Mutational analysis of a minibinder against an HTH arsR-type domain-containing protein

The target is an HTH arsR-type domain-containing protein from unclassified Chloroflexota.

Target sequence: MNGYRWLAKRMKALGHPVRLEIVEVLATEGESCVCHLEARLGLRQANISQHLSRLREAGLVTDRREGLNVYYSLADEHVPSLLAEGRRGMPRGMAPARRRTKGACPCPRCAHEARKARVTPLRIASQDGMH

Starting binder sequence: SVEEARQKYKELLEYLKKNNSRKSLEEGLEEWREIRDEQHAIHERAYAEAGSEEEKVEVIILNVRANKALNELWDFIMRKLRQ

The two are predicted to dock like this:
Amino acid sequence: MNGYRWLAKRMKALGHPVRLEIVEVLATEGESCVCHLEARLGLRQANISQHLSRLREAGLVTDRREGLNVYYSLADEHVPSLLAEGRRGMPRGMAPARRRTKGACPCPRCAHEARKARVTPLRIASQDGMH
Amino acid sequence: SVEEARQKYKELLEYLKKNNSRKSLEEGLEEWREIRDEQHAIHERAYAEAGSEEEKVEVIILNVRANKALNELWDFIMRKLRQ
């Protein structure tokens, strides 16, 4: 694949409003499961999954499987700068509104809250005895 | 801090390269989850505290790098556990 074909594939993958929103959520909120993305964007799971597949094929996101859960994150550290540059001409009132997060889901933020309630004996450091 | 979290996963990786028994790998996976959760909390605070768009972009870039490192460690652990 020559360099322009590679670049065009990535630009084409970013050239959709839903995929730009997905990338923005992953950039600002970090690793997210499909359930979290559905809640943030107000779209059906099948629609989100299709867009994630296109982003993954272009190398823009990666996934990590943990049991039955799939977690997505940005794969390309240069995408944030690219999108920031593209936004420079955007009128101020065009940013998407923040959406409510659904209840309990297996995303890293929900797992983070559940993890805080537990003490794990596997750590060698003294973190278990500290606050 | 971002630096403390990065140091923690570097230390975990080096430890597991030398100590890759099933028990060590499973214990390492629990520590991996703790580091992941800490990194997420650090990112949220840093993003909320960023005062400019340039600072927000830098915070995001650091988080992308941290997630890539965490995913590499995850893949290492999972590969060893599956054998």

All structures and binding outcomes described here are computational predictions, and none has been measured.

1. The first candidate carries E30R, H40F and R65Q. In the starting binder, His40 hydrogen-bonds to the backbone of target Glu29 and rests against target Arg109, Arg65 forms a salt bridge with target Glu77, and Glu30 has no stable contact. The mutations are predicted to destabilize the complex severely, so the starting design remains the parent, the best design so far. No reliable binding geometry emerges, perhaps because phenylalanine cannot make the hydrogen bond and glutamine lacks the charge.

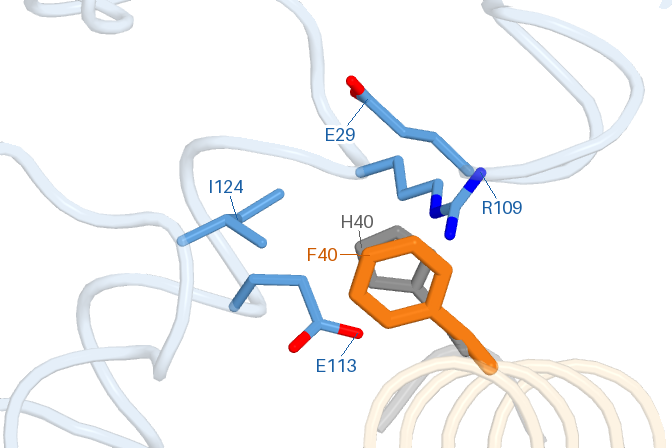
H40F is shown with the old side chain in gray, the new one in orange, and target Glu29, Arg109, Glu113 and Ile124 in blue. Throughout, dashed lines are the polar contacts of just the one model drawn; the description keeps to bonds found in a majority of the models.

2. E34L and E44K alter binder helix 2 residues with no steady partner, while I61V shortens a helix 3 residue lying against target Pro80. The candidate ranks better and becomes the parent. The binder shifts: Lys44 meets target Glu29 and pairs with target Glu113, Val61 contacts target Glu77, and Leu34 grazes target Ala125. Binder Arg36 and Glu53 gain salt bridges to target Glu66 and Arg87, respectively, with Glu53 also touching target Ala84. Better charge pairing probably contributes, although no single mutation can be credited.

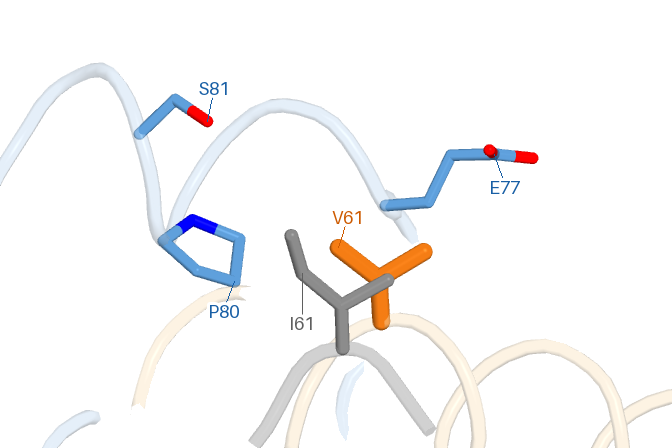
I61V is shown beside target Glu77, Pro80 and Ser81.

3. H40W, V61Y and V64Y introduce large aromatic residues. The parent's His40 hydrogen-bonds to target Arg109 and Glu113, its Val61 touches target Glu77, and its Val64 sits against target Leu74, Ala75 and Glu77. Computed binding drops sharply. The binder cannot be placed with confidence, which suggests that this closely fitted surface has no room for all these rings.

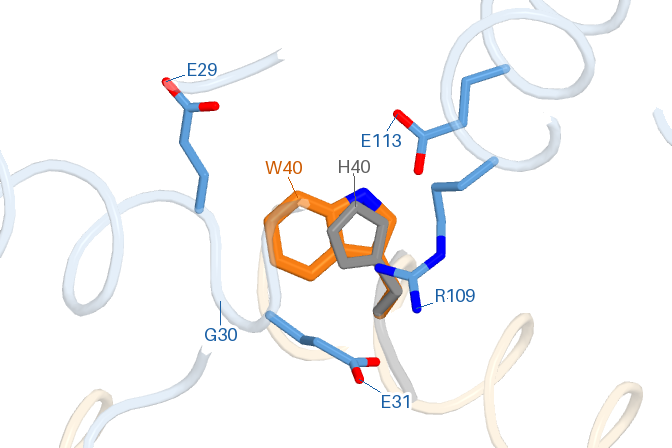
H40W is overlaid on the parent's pose, with target Glu29, Gly30, Glu31, Arg109 and Glu113.

4. This candidate combines E38D, H43N and V57A. Binder His43 hydrogen-bonds to the backbone of target Ala27 and Thr28, binder Val57 covers target Pro80 and Ser81, and binder Glu38 has no regular partner. The combination is predicted to be very damaging. Asn43 only brushes target Thr28 to Gly30, Ala57 and Asp38 make no lasting contact, and binder Glu53 loses its partners. The shorter side chains at 43 and 57 probably fall short of the target.

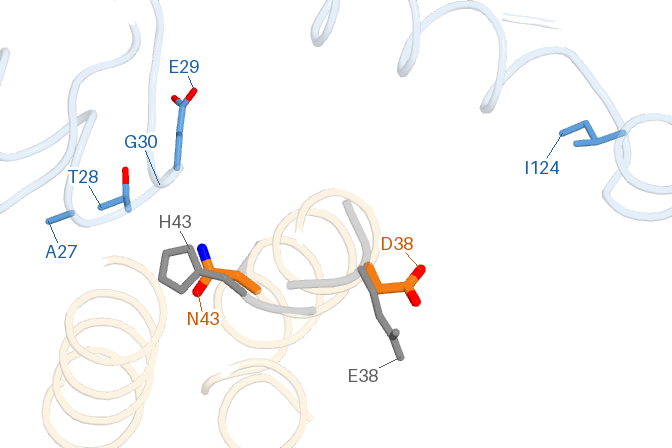
H43N and E38D appear with target Ala27, Thr28, Glu29, Gly30 and Ile124.

5. L34A, E53L and V64L replace binder residues that respectively graze target Ala125, pair with target Arg87, and rest on target Leu74, Ala75 and Glu77. The candidate ranks worse than the parent. Ala34 has no steady contact, Leu53 stays against target Ala84 without the salt bridge, and Leu64 exchanges target Ala75 for Pro80. Binder Arg33 also loses its salt bridge to target Glu66, and binder His43 its bond to target Ala27. The lost polar interactions may outweigh a new hydrogen bond from binder Asn71 to target Arg64.

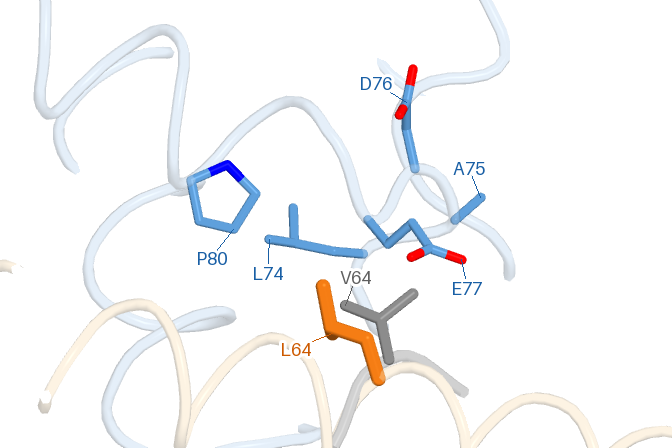
V64L is drawn against target Leu74, Ala75, Asp76, Glu77 and Pro80.

6. The next mutations are Y15V, Y47L and W74D. Binder Tyr15 touches target Met130, binder Tyr47 lies on target Thr28, and binder Trp74 spans target Arg64 to Glu66, hydrogen-bonding to the backbone of target Arg65. Together they are predicted to be strongly harmful. Leu47 retains its partner, but Val15 does not, and Asp74 scarcely reaches the target. Despite new polar contacts elsewhere, binder Glu53 and Val57 lose interactions. A short carboxylate is probably a poor substitute for a ring lying across the target strand.

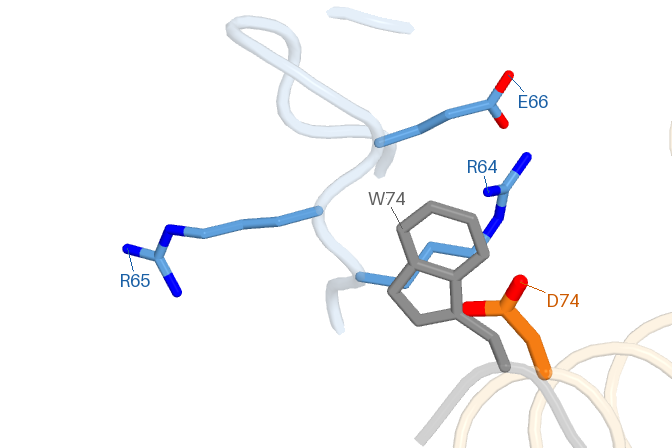
W74D is shown with target Arg64, Arg65 and Glu66.

7. Y15F, I60V and W74Y revisit binder Tyr15 and Trp74, with the contacts just described, and trim Ile60, which touches target Ala27 and Pro80. Computed binding is essentially unchanged, and the parent is retained. Val60 keeps the same partners, Tyr74 preserves the backbone hydrogen bond and packing on target Arg64 and Arg65, and Phe15 loses target Met130. A smaller ring thus seems sufficient at 74, and the Met130 contact dispensable.

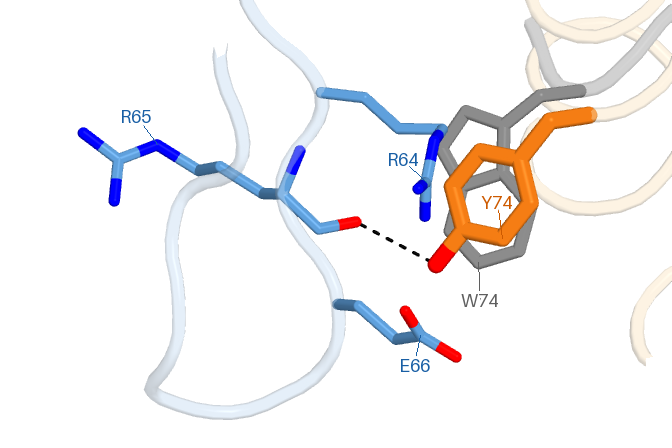
W74Y is shown with target Arg64, Arg65 and Glu66.

8. E31L, W32V and K44N all fall in binder helix 2, where Glu31 has no stable contact, Trp32 leans on target Arg64, and Lys44 engages target Glu29 and Glu113. The set is predicted to destabilize the complex. Neither Leu31 nor Val32 holds the target, Asn44 skims target Thr28 and Glu29, and binder Arg36 loses its salt bridge to target Glu66. Reduced aromatic packing and lost charge pairs are both plausible causes.

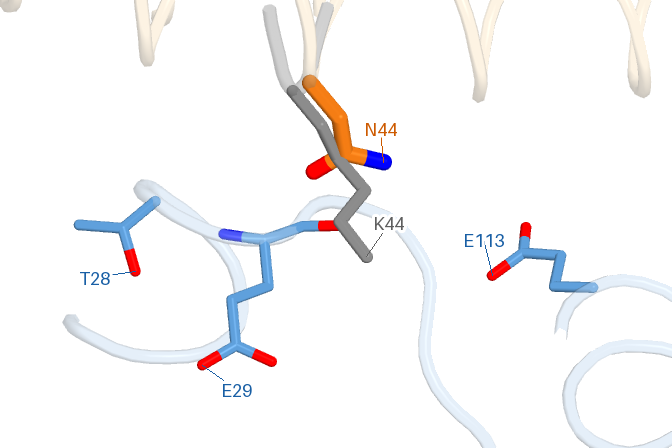
K44N appears beside target Thr28, Glu29 and Glu113.

9. This candidate carries A5V, V64I and W74H. In the parent, Ala5 makes no steady contact, Val64 meets target Leu74, Ala75 and Glu77, and Trp74 covers target Arg64 to Glu66. The mutations are predicted to be advantageous and are carried forward. Ile64 adds target Pro80 to valine's contacts, His74 rests only on target Arg64, and Val5 stays unengaged. Isoleucine may help by extending valine's branched shape, keeping the Ala75 contact that leucine lost, although its effect is not isolated.

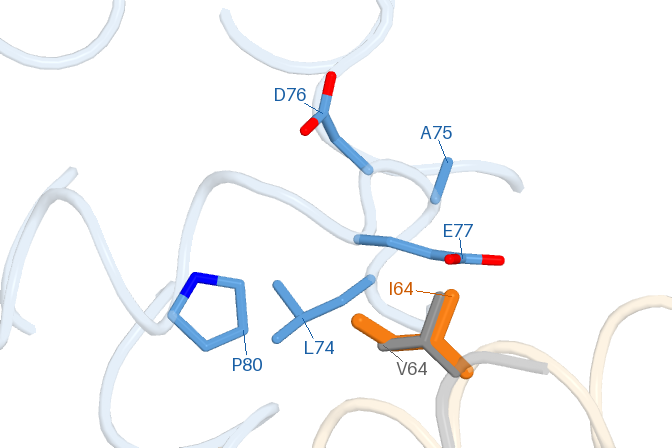
V64I is drawn against target Leu74, Ala75, Asp76, Glu77 and Pro80.

10. H40Y, I60W and N71S alter the binder's hydrogen bonds to target Arg109 and Glu113, its packing on target Ala27 and Pro80, and its hydrogen bond to target Arg64, respectively. The candidate ranks far worse. Tyr40 bonds to target Glu31, and Trp60 additionally reaches target Val23, Leu74 and Leu83. However, Ser71 and binder His74 lose target Arg64, and binder His43 loses its bond to target Thr28. The larger rings may gain local contact by displacing the rest of the binder.

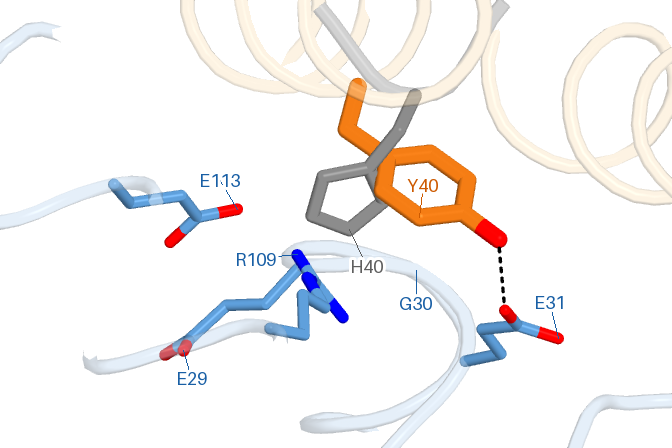
H40Y is shown among target Glu29, Gly30, Glu31, Arg109 and Glu113.

11. K23E, I35L and Q39T change binder helix 2 residues that have no persistent contact with the target. Computed binding goes up, and the candidate becomes the parent. The new residues make no steady contact either, so direct interactions do not explain the gain. Binder Arg36 no longer lies close to target Arg64, which may relieve repulsion between their positive charges.

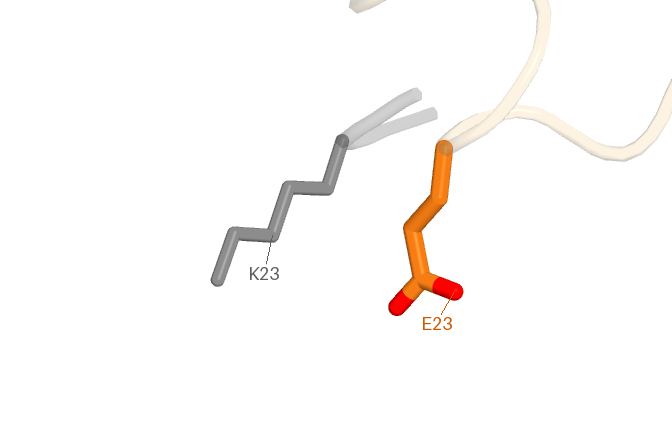
K23E is shown with no target residue near enough to draw.

12. E53A, R65V and L70F lie along binder helix 3, where Glu53 pairs with target Arg87, Arg65 pairs with target Glu77, and Leu70 contacts target Arg64. The predicted effect is severely damaging. No dependable arrangement of the complex is found. Removing the salt bridges is a likely reason, though the added bulk at 70 could also matter.

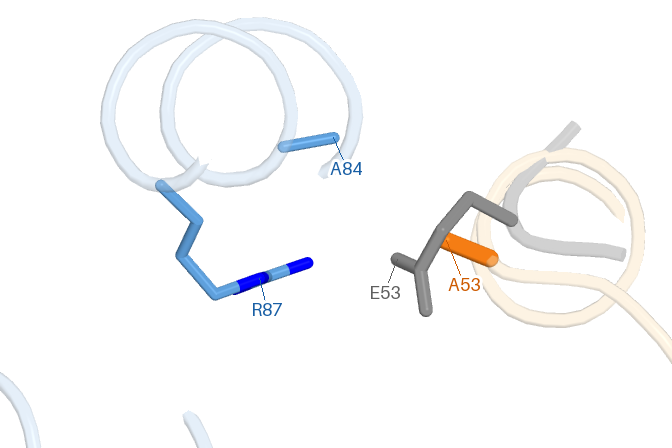
E53A is overlaid on the parent's pose, with target Ala84 and Arg87.

13. E53N, R65N and K68E affect binder residues in salt bridges, Glu53 with target Arg87 and both Arg65 and Lys68 with target Glu77. This candidate ranks much worse than the parent. Its position on the target is uncertain, plausibly because the mutations remove the positive charges around target Glu77 and put a repelling carboxylate there.

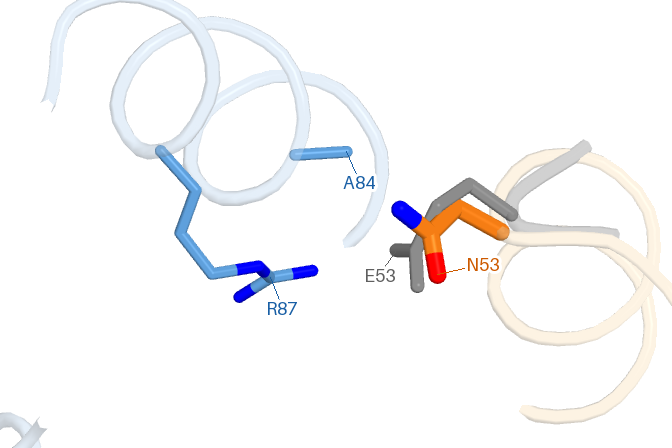
E53N is superimposed on the parent's pose, beside target Ala84 and Arg87.

14. I60Q, N63K and R65A come next. Binder Ile60 lies on target Ala27 and Pro80, binder Asn63 lightly touches target Gly30, and binder Arg65 pairs with target Glu77. Computed binding falls steeply. The prediction settles on no clear binding mode. A polar amide probably suits the nonpolar patch poorly, and alanine cannot replace the salt bridge.

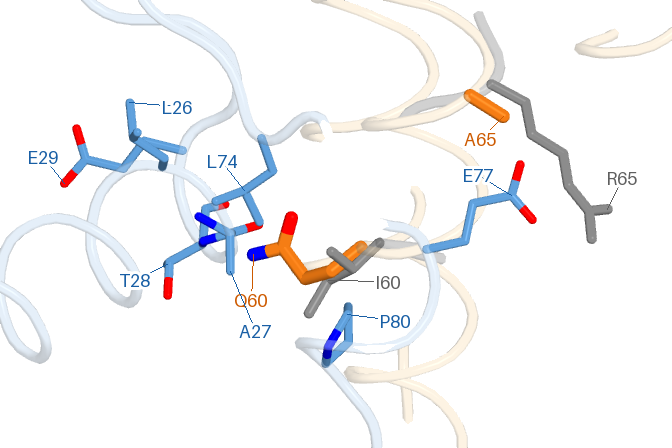
I60Q and R65A are overlaid on the parent's pose, with target Leu26 to Glu29, Leu74, Glu77 and Pro80.

15. H43T, L70D and H74N replace the binder histidine bonded to the backbone of target Ala27 and Thr28, along with residues resting on target Arg64. They are predicted to destabilize the complex greatly. No trustworthy pose results. Threonine may be too short to reach the backbone, and any attraction between Asp70 and target Arg64 appears insufficient to compensate.

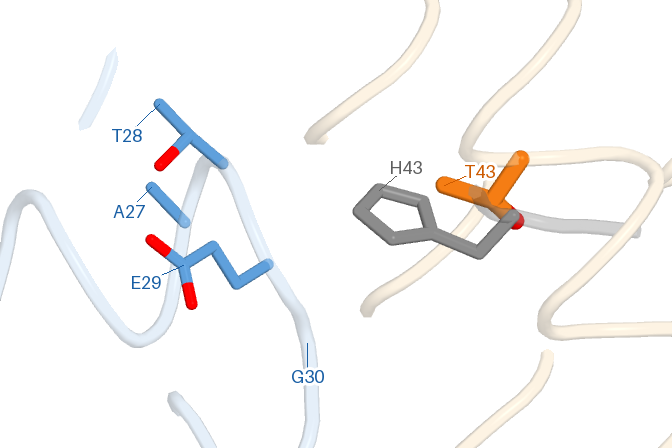
H43T appears with target Ala27, Thr28, Glu29 and Gly30.

16. This candidate combines H43V, Y47Q and V57W. The parent's His43 bonds to the target backbone, its Tyr47 covers target Thr28, and its Val57 sits on target Pro80 and Ser81. The mutations are predicted to be very harmful. New contacts cannot be assigned reliably, but valine has no side-chain hydrogen-bonding group, and tryptophan may be too large at 57.

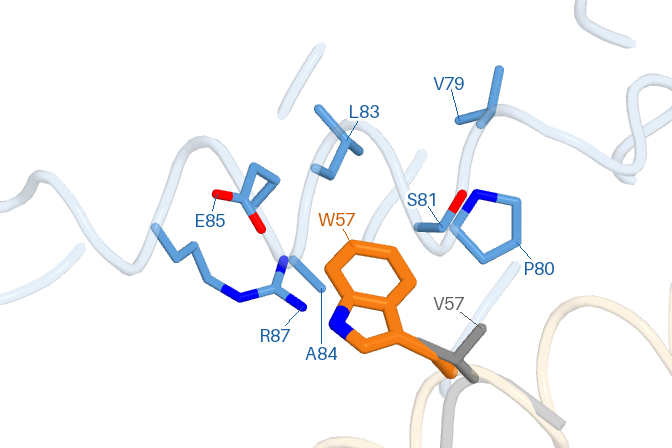
V57W is overlaid on the parent's pose, with target Val79, Pro80, Ser81, Leu83, Ala84, Glu85 and Arg87.

17. Y47L, R65D and L70A change binder residues that contact target Thr28, Glu77 and Arg64, respectively. The result ranks far below the parent. Leu47 still meets target Thr28, but Asp65 and Ala70 disengage, and binder His40 and His43 lose hydrogen bonds to target Arg109 and Thr28. Repulsion between Asp65 and target Glu77, together with lost packing, may loosen the wider interface.

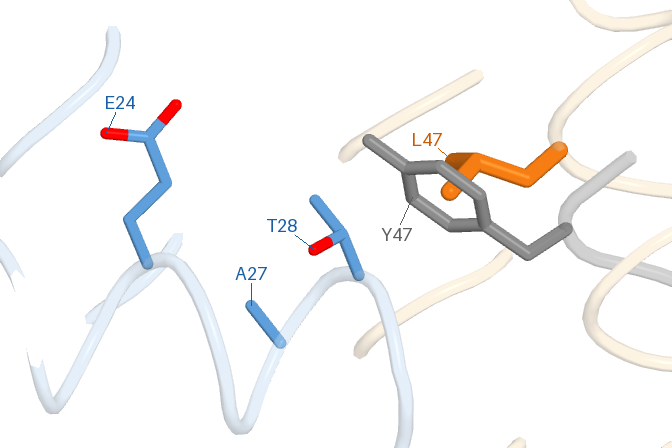
Y47L is shown beside target Glu24, Ala27 and Thr28.

18. V57T, I64L and R65L alter binder helix 3, where Val57 touches target Pro80 and Ser81, Ile64 fits against target Leu74 to Glu77 and Pro80, and Arg65 pairs with target Glu77. Computed binding goes down markedly. The binder finds no convincing placement. As in the other candidates that replace binder Arg65, loss of its charge is a likely cause, though the accompanying mutations may contribute.

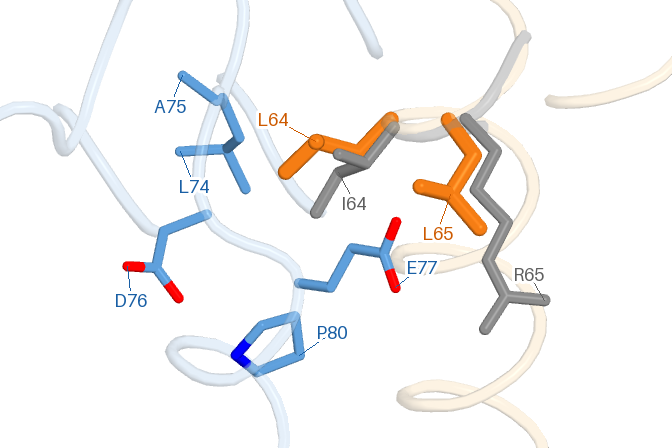
I64L and R65L are overlaid on the parent's pose, with target Leu74 to Glu77 and Pro80.

The best design overall is candidate 11, which accumulates E34L, E44K and I61V, then A5V, V64I and W74H, and then K23E, I35L and Q39T. It ranks far better than the starting design, and its interface is predicted with confidence.

Final binder sequence: SVEEVRQKYKELLEYLKKNNSRESLEEGLEEWRLLRDETHAIHKRAYAEAGSEEEKVEVIVLNIRANKALNELHDFIMRKLRQ

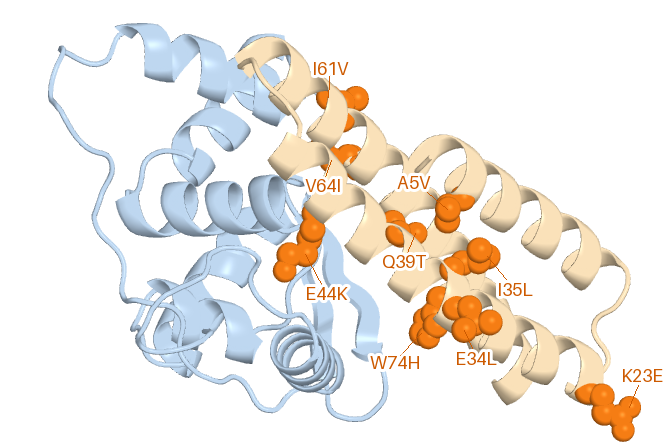
The final complex is shown with the target in pale blue, the binder in pale orange, and side chains that differ from the start as orange spheres.

The predictions favor a binder that presents helices 2 and 3, with compact nonpolar side chains flanked by polar anchors. Because mutations come in groups, the preference at each position is an inference. Binder Val57, Ile60, Val61 and Ile64 cover the patch formed by target Ala27, Leu74 to Glu77, Pro80 and Ser81. Valine and isoleucine suit this surface, whereas candidates placing large aromatics here, or leucine at 64, rank worse.

Around this patch, the predictions favor positive residues at binder 65 and 68 facing target Glu77, glutamate at 53 facing target Arg87, and arginine at 36 facing target Glu66. Histidine is preferred at binder 40, beside target Arg109, and at 43, where it reaches the backbone of target Ala27 and Thr28. Binder Tyr47 covers target Thr28, while binder Trp32, Leu70, Asn71 and a ring at 74 gather around target Arg64. That ring can be tryptophan, tyrosine or histidine. The predictions argue against larger rings at 40, shorter side chains at 43, small nonaromatic residues at 74 and, most consistently, removing the positive charge of binder Arg65.